# Tuning a minibinder against a subtilisin inhibitor domain

The target is a subtilisin inhibitor domain-containing protein from Micromonosporaceae, and the sequence here may cover just one domain of it. The site consists mostly of beta strands, along with a few adjoining loop residues.

Target sequence: MRARRVLGALALAGALSLAGAQGAAAGADGVTEFEIYTVNGVKTLTCAPDGGTHPHAKAACAEIDAARGNIAAVPRLPGYGCLDEWDPVLIGVTGTWRGQEVLFSSFESNKGCAAIRHGHIFWY

The starting binder is a helical miniprotein of 67 residues: MITPEEFLRRMRELYEDYRSSPGSDEDRQEAYRRFRRKLFAIANEVTPNATVSEARELFRVAQAYQA

Predicted structure:
């Protein structure tokens, strides 16, 4: 495999941004940012402030906070069912929640089930 | 326990087997679905023992094959 020289060295420039020096709300306890993986692609998600390429960032962030960063504990979207088909897909999350590493994966029965199993996190 | 490098090696082998499958469109679609299922099962097996960086690479590779 080609070593994907993915840019870890540039993190030093970001250290000069003086995290916590901006007088923002007390939300500088640690970065909350994720990469989210479904059959429909990779999305980025940030929280506090809510953003990234995720189309439902506000809802997903609220759900993740309610579960204290535990992706597995985020409940199924209410009022949704999924078909009983076996065409499995992989979903996943990597990143940090308030500075704490988050790693989640699940092998779901099909893409419809994958989309609704954890609130809005994989709903795209 | 399978490493990210071993995962990628197995994935390349599975992909080559898929590419050499019989030529009918139905047979190739079935071969692709079988390849995808094996890929996802291996990726899901590896993730609990991976670092975040290794898991990120595994997910990117797996996503590339999820057409």
């Amino acid at each position: 495999m080609r070593a994907r020289r993915v840019l870890g060295a540039l993190a030093l420039a970001g250290a000069l941004s003086l995290a916590g020096a901006q007088g923002a709300a007390a939300g500088a306890d640690g970065v909350t940012e994720f990469e989210i993986y479904t059959v429909n692609g990779v999305k980025t998600l940030t929280c506090a402030p809510d953003g990234g390429t995720h189309p439902h960032a506000k809802a997903a962030c609220a759900e993740i906070d309610a579960a204290r960063g535990n992706i597995a504990a985020v409940p199924r979207l209410p009022g949704y069912g999924c078909l009983d088909e076996w065409d499995p897909v992989l979903i996943g999350v990597t990143g940090t929640w308030r500075g704490q590493e988050v790693l989640f994966s699940s092998f779901e029965s099909n893409k419809g089930c994958a989309a609704i199993r954890h609130g809005h996190i994989f709903w795209y | 326990m399978i490493t990210p490098e071993e995962f990628l090696r197995r994935m390349r082998e599975l992909y080559e087997d898929y590419r050499s499958s019989p030529g009918s469109d139905e047979d190739r679609q079935e071969a692709y679905r079988r390849f995808r299922r094996k890929l996802f099962a291996i990726a899901n097996e590896v993730t609990p023992n991976a670092t975040v960086s290794e898991a990120r690479e595994l997910f990117r590779v797996a996503q590339a094959y999820q057409a």

All the structures and binding outcomes here are computational estimates, and none has been measured. Each mutant is built on the running best, meaning the best design up to that point, and is compared with it.

## Helices 2 and 3 against the strands

N44H, in the binder's helix 2, likely makes a tighter binder than the starting design. With Asn44, the binder has no reliably predicted position on the target. With His44 it settles into place, and the new side chain hydrogen bonds to the target's Ser105 while lying against Ser106 and Phe107. Histidine offers polar nitrogens on a flat ring, which plausibly suits a spot where a hydroxyl and an aromatic group sit close together. This mutant becomes the running best.

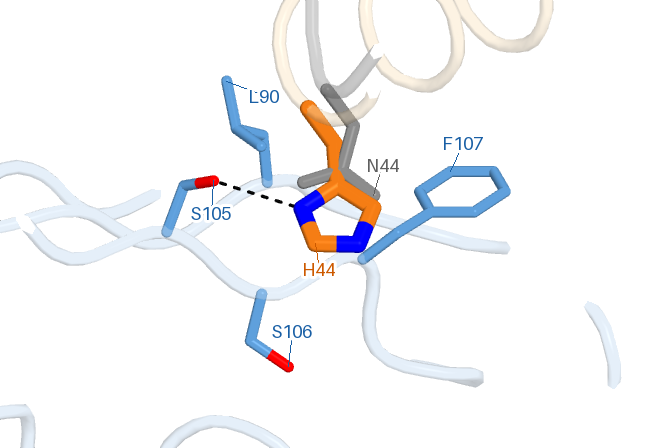
N44H beside the target's Ser105, Ser106 and Phe107, with the old side chain gray, the new one orange and target residues blue. The close-ups each come from a single predicted structure, whose polar contacts are dashed; the description keeps to bonds found in a majority of the models.

Adding F59H, in helix 3, should make binding weaker. The binder's Phe59 rests on the target's Tyr37, Leu90, Gly92, Thr94 and Ser105, and with His59 the placement becomes uncertain. Glycine has no side chain, so it can leave room on a sheet for a ring to lie close to the backbone. A smaller, more polar ring probably fills that space less well. Phe59 stays.

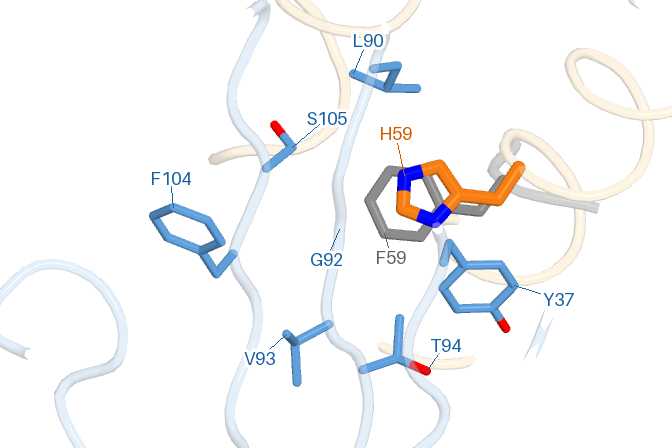
F59H overlaid on the earlier pose, among the target's Tyr37, Leu90, Gly92 and Thr94.

With R56W, also in helix 3, affinity will probably drop sharply. The binder's Arg56 forms a salt bridge with the target's Glu35, whereas the tryptophan mutant has no dependable docking position. An indole cannot supply the positive charge, and its rigid bulk may be hard to fit where a flexible chain used to be. Arg56 is kept.

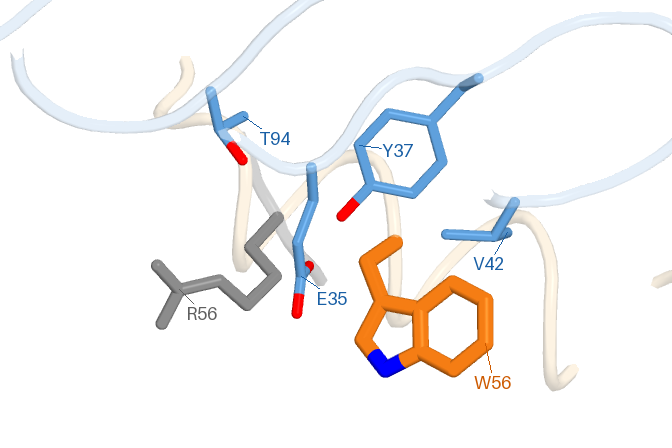
R56W superimposed on the earlier pose, near the target's Glu35, Tyr37 and Thr94.

F59Y likely makes the binder much looser than the running best. The phenylalanine's contacts around the target's Leu90 and Gly92 give way to a complex that cannot be modelled with confidence. Tyrosine adds only a hydroxyl, so I infer that this patch has little room, or no good partner, for a polar group at the ring's tip. The substitution is dropped.

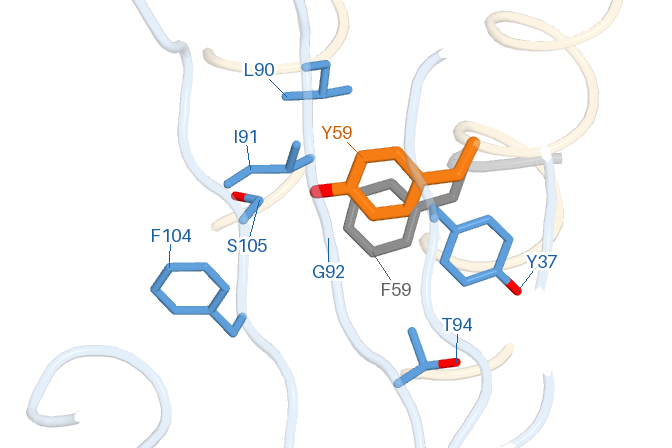
F59Y with the target's Tyr37, Leu90, Gly92, Thr94 and Ser105.

Adding A55M to helix 3 should weaken binding a great deal. The binder's Ala55 sits against the target's Leu103, and with methionine there the binder has no clear placement. Both side chains are nonpolar, so size is the likely problem. Where a methyl group already reaches the target, a longer chain may push the whole helix away. Ala55 remains.

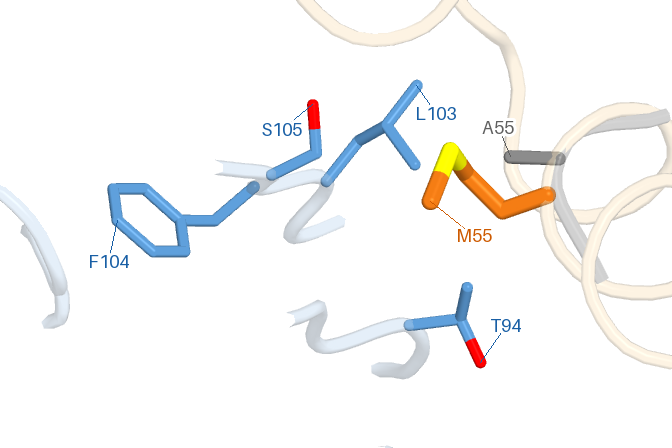
A55M laid over the earlier pose, next to the target's Thr94, Leu103 and Ser105.

With H44L, back in helix 2, affinity will probably fall steeply. The binder's His44 engages the target's Ser105, Ser106 and Phe107, but Leu44 leaves the docking unresolved. Leucine has bulk without hydrogen bonding ability, while the original asparagine can hydrogen bond but has no ring. Histidine may do better than either because it has both features, and it stays.

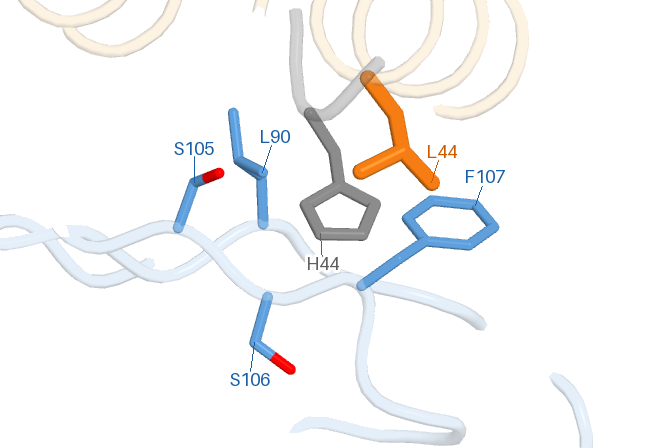
H44L alongside the target's Ser105, Ser106 and Phe107.

R56Y likely loosens binding considerably relative to the running best. The binder gives up the arginine that pairs with the target's Glu35, and no trustworthy arrangement emerges. Tyrosine could in principle hydrogen bond to a carboxylate, yet it fares much as tryptophan does. That suggests the position needs arginine's charge, its flexible reach or both, so Arg56 is retained.

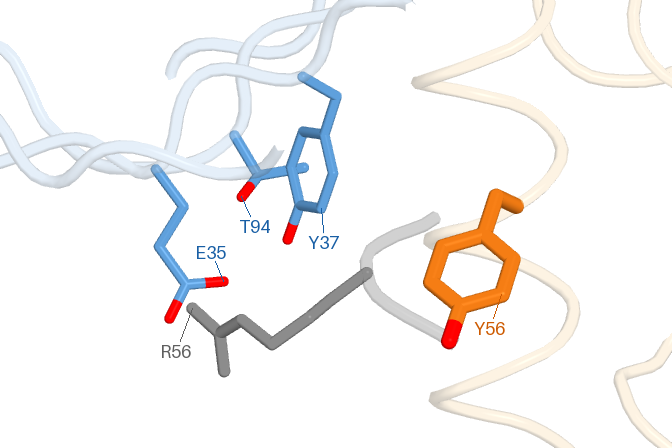
R56Y overlaid on the earlier pose, with the target's Glu35, Tyr37 and Thr94.

## Around the target's Phe107 and Leu103

Adding M11A, R36K and A41K together should make binding tighter. Position 11 in helix 1 and position 36 in helix 2 have no consistent contact with the target before or after. Position 41, also in helix 2, touches the target's Phe107 as either alanine or lysine, and lysine's long hydrocarbon stem could cover more of that ring. Meanwhile the binder's Thr47 loses a hydrogen bond to the target's Ser105. The contacts do not clearly explain the gain, and no single substitution can take the credit. All three are carried forward.

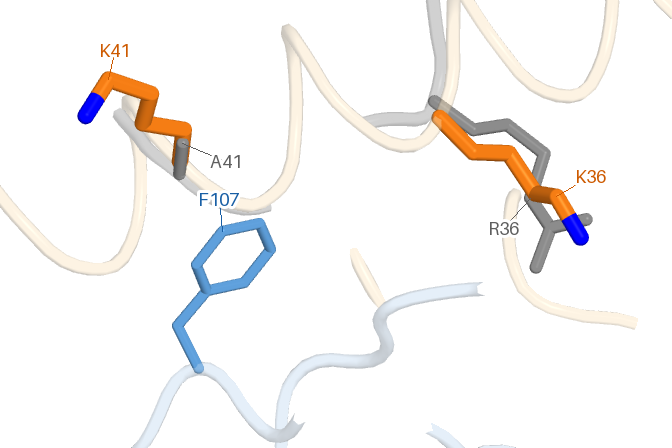
A41K and R36K, shown with the target's Phe107.

With F40Y, in helix 2, affinity will probably increase. Both the old and new rings lie against the target's Val89, Leu90 and Phe107, and the binder's His44 now also nestles against the target's Ser105. No hydrogen bond appears for the added hydroxyl, so the benefit may come from a small adjustment in how the helix sits. The same swap is predicted to be costly at position 59, which shows how much the surroundings matter. Tyr40 joins the running best.

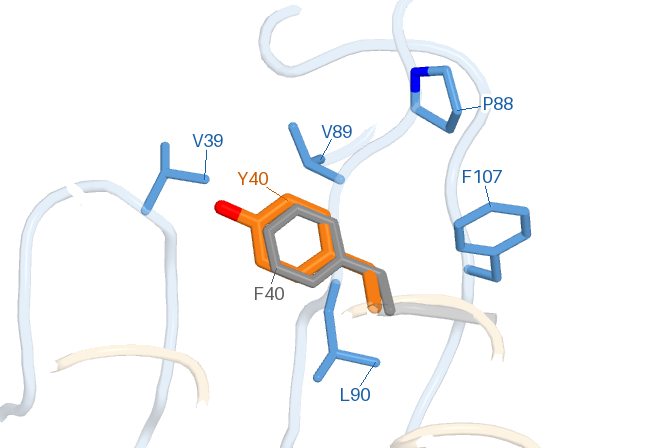
F40Y against the target's Val89, Leu90 and Phe107.

Y40E, A50E and A55S together likely make the binder far looser. Beforehand, the binder's Tyr40 covers the target's Val89, Leu90 and Phe107, Ala50 in the loop grazes the target's Leu103, and Ala55 rests on that same leucine. Afterward, the binder's location is uncertain. Each substitution brings a charged or polar group to a greasy surface. Losing the ring at position 40 is a natural suspect, but the effects cannot be separated, and none of the three is kept.

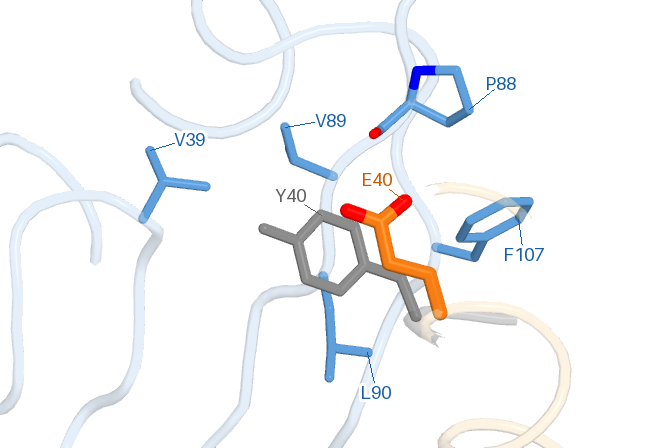
Y40E superimposed on the earlier pose, by the target's Val89, Leu90 and Phe107.

Adding K41M and V52E should make binding much weaker. The binder's Lys41 contacts the target's Phe107, and its Val52, at the start of helix 3, contacts the target's Glu101. The double mutant finds no convincing position. Glu52 would put one negative charge next to another, so repulsion is plausible, though this mutant alone cannot apportion the blame. The running best is unchanged.

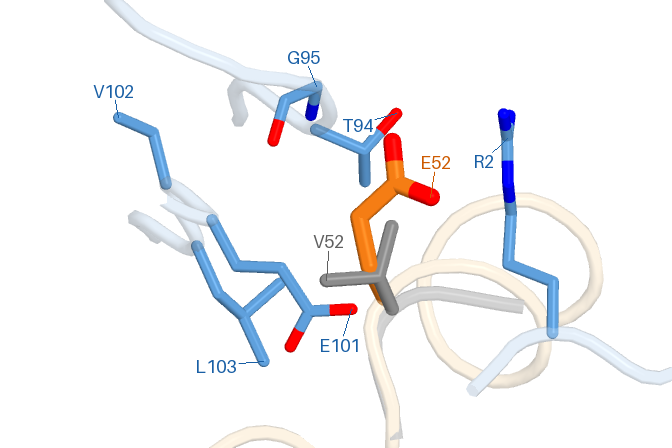
V52E laid over the earlier pose, near the target's Thr94, Glu101 and Leu103.

## Along helix 3 and across to helix 2

With S53N, affinity will probably stay put. Neither serine nor asparagine at this helix 3 position makes a lasting contact with the target. Exchanging small polar residues outside the contact surface would be expected to matter little, and the running best keeps Ser53.

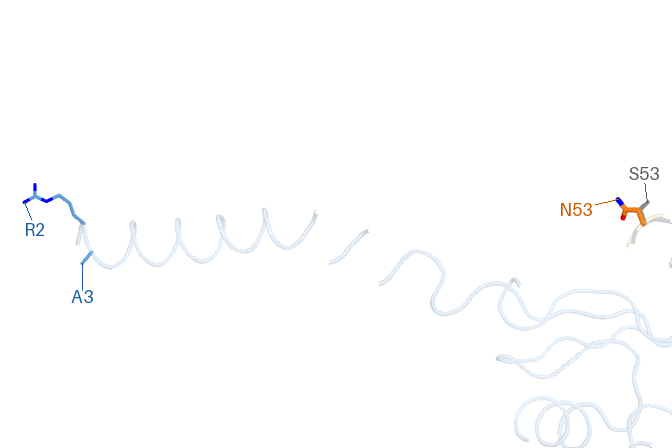
S53N, with the target's Arg2 and Ala3.

V52T likely makes the binder looser than the running best. The binder's Val52 leans on the target's Glu101, and Thr52 forms a hydrogen bond to it instead. That looks attractive, but a hydroxyl and a carboxylate must shed water to pair up, and the exchange also costs a nonpolar methyl group. The new bond apparently does not repay those losses, so Val52 stays.

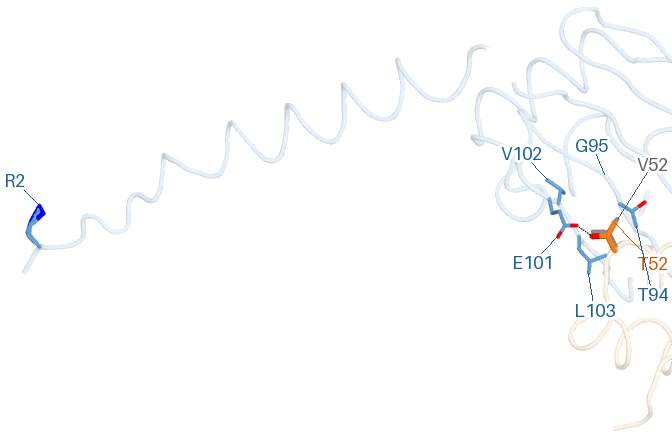
V52T beside the target's Thr94, Glu101 and Leu103.

Adding F59Y to the current running best should weaken binding greatly. This time the complex can be modelled well enough to see what changes. The binder's Tyr59 still touches the target's Tyr37, Leu90 and Thr94, but loses phenylalanine's contacts with Gly92 and Ser105. The binder's His44 also loses its close fit against the target's Ser105. The hydroxyl seems to keep the ring from seating fully, with effects that reach helix 2. Phe59 is retained.

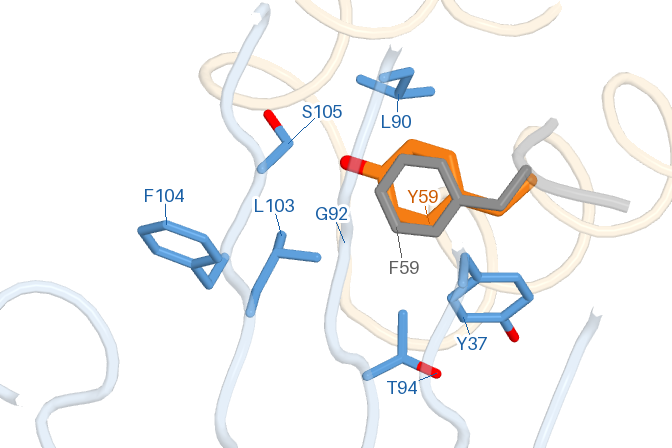
F59Y among the target's Tyr37, Leu90, Gly92, Thr94 and Ser105.

With K41D, affinity will probably decrease sharply. The binder's Lys41 lies against the target's Phe107, and the aspartate mutant has no settled docking position. Aspartate is short, negative and unfavorable in the middle of a helix. Shortness alone is an unlikely explanation, since earlier designs dock with alanine here, so a carboxylate beside the aromatic ring may be the larger problem. Lys41 remains.

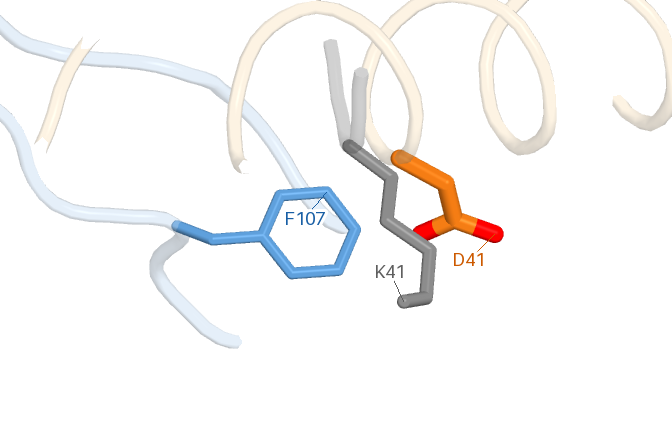
K41D overlaid on the earlier pose, next to the target's Phe107.

K41M on its own likely makes a looser binder. Methionine only brushes the target's Phe107, where lysine makes fuller contact. A long nonpolar chain is apparently not enough, and lysine's positive charge may help. The predicted loss is milder than with K41M and V52E together, which suggests that Glu52 adds harm of its own in that pair. Lys41 is kept.

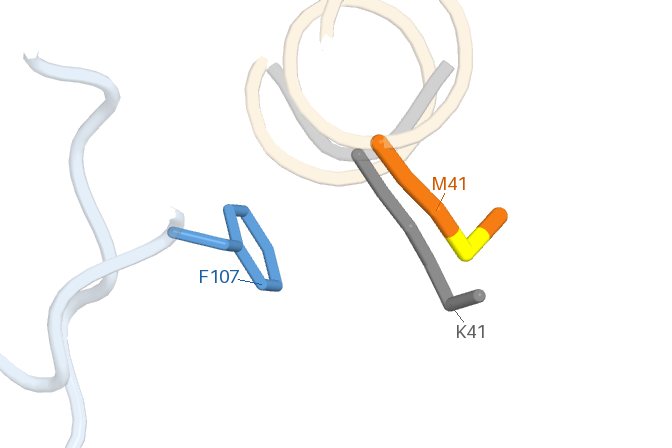
K41M with the target's Phe107.

## The loops at Val39 and Asp87

Adding Q63L and Q66Y, near the end of helix 3, should make binding tighter. The binder's Gln63 contacts the target's Gly41 and Val42, while Leu63 lies against Tyr37, Thr38 and Val39 instead. At position 66, tyrosine only skims the target's Val39, which glutamine contacts more fully. The binder's Arg56 also loses some close contact with the target's Glu35. Leucine plausibly extends the nonpolar surface next to the binder's Phe59, but neither substitution is tested alone. Both enter the running best.

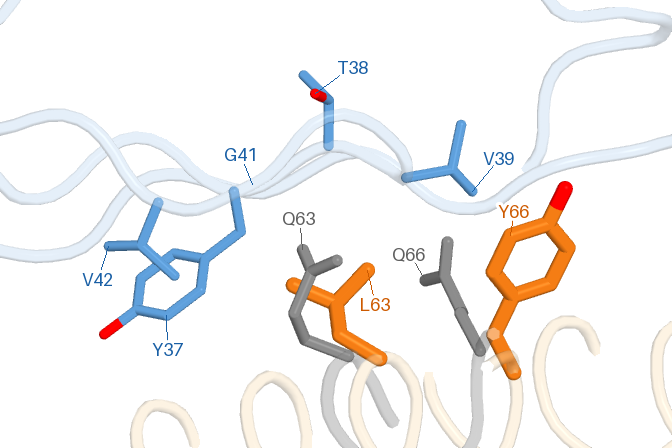
Q63L and Q66Y near the target's Tyr37, Thr38, Val39, Gly41 and Val42.

With R37Q, in helix 2, affinity will probably increase. The binder's Arg37 rests on the target's Pro88, and Gln37 keeps that contact while adding a hydrogen bond to the target's Asp87. Arginine might seem the obvious partner for an aspartate, but it forms no salt bridge here. The shorter amide seems better placed to reach the carboxylate, and Gln37 is carried forward.

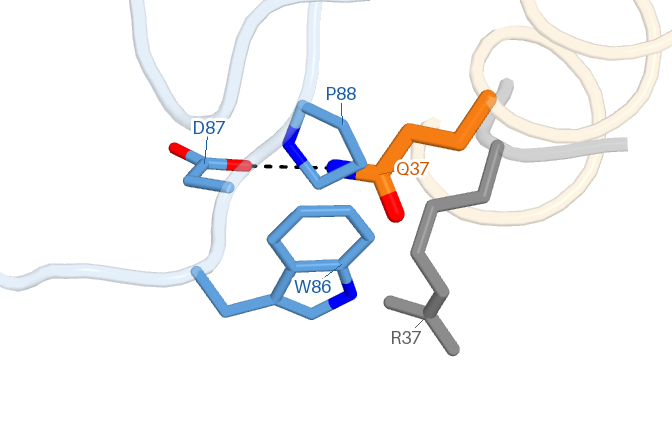
R37Q beside the target's Trp86, Asp87 and Pro88.

Q37F likely makes the binder looser than the running best. Phenylalanine gives up glutamine's hydrogen bond to the target's Asp87 and its contact with Pro88, and lies against Trp86 and Phe107 instead. Nearby, the binder's Arg33 gains contact with the target's Trp86, and its Lys36 gains a salt bridge to the target's Asp87 and a hydrogen bond to the Pro88 backbone. However, the binder's His44 comes away from the target's Ser106, and its Phe59 from the target's Leu103. The gains at the loop appear to cost a better fit on the strands, so Gln37 stays.

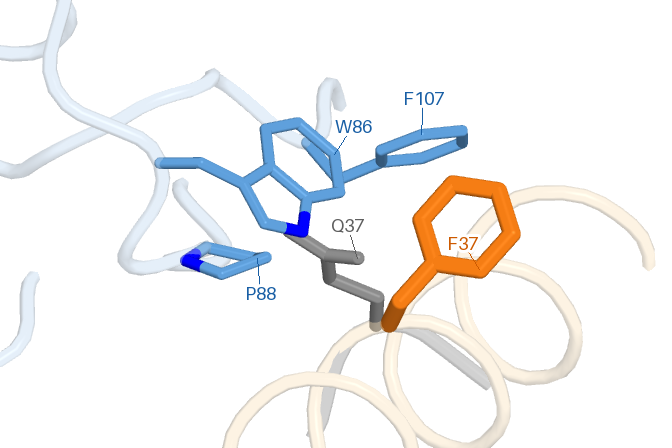
Q37F with the target's Trp86, Pro88 and Phe107, the old binder being laid onto the new pose.

## What this target wants from a binder

The best design overall carries M11A, R36K, R37Q, F40Y, A41K, N44H, Q63L and Q66Y. It is predicted to bind far better than the starting design, with a confidently modelled interface.

Final sequence: MITPEEFLRRARELYEDYRSSPGSDEDRQEAYRRFKQKLYKIAHEVTPNATVSEARELFRVALAYYA

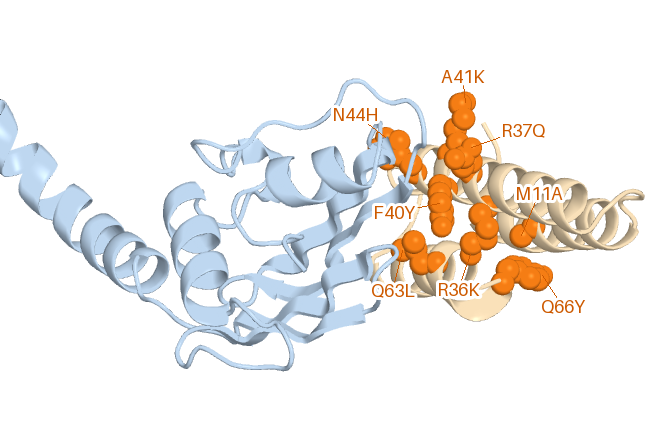
The whole final complex, with the target pale blue, the binder pale orange and the side chains that differ from the start as orange spheres.

On the binder's helix 3, the predictions favor a plain phenyl ring at position 59, over the target's Gly92 and between Tyr37, Leu90, Thr94, Leu103 and Ser105. They also favor a small alanine at 55 against the target's Leu103, a nonpolar valine at 52 by Thr94 and Glu101, and an arginine at 56 to pair with Glu35. Leucine at 63 fits against the target's Tyr37, Thr38, Val39 and Leu90, although its benefit is only seen together with Q66Y.

On helix 2, they favor histidine at 44 for the target's Ser105 to Phe107, tyrosine at 40 for Val39, Val89, Leu90 and Phe107, lysine at 41 along Phe107, and glutamine at 37 for Asp87 and Pro88. In the final model, the binder's Arg33 also forms a salt bridge with the target's Asp87, and its Thr47 touches the target's Leu103 and Ser105, but neither position is varied.

The predictions argue against polar rings at binder position 59, extra bulk at 55, aromatics at 56, leucine at 44, aspartate or methionine at 41, and polar or acidic residues at 52. They also disfavor new contacts, such as those from phenylalanine at 37, that come at the expense of the fit of His44 and Phe59 on the target's strands.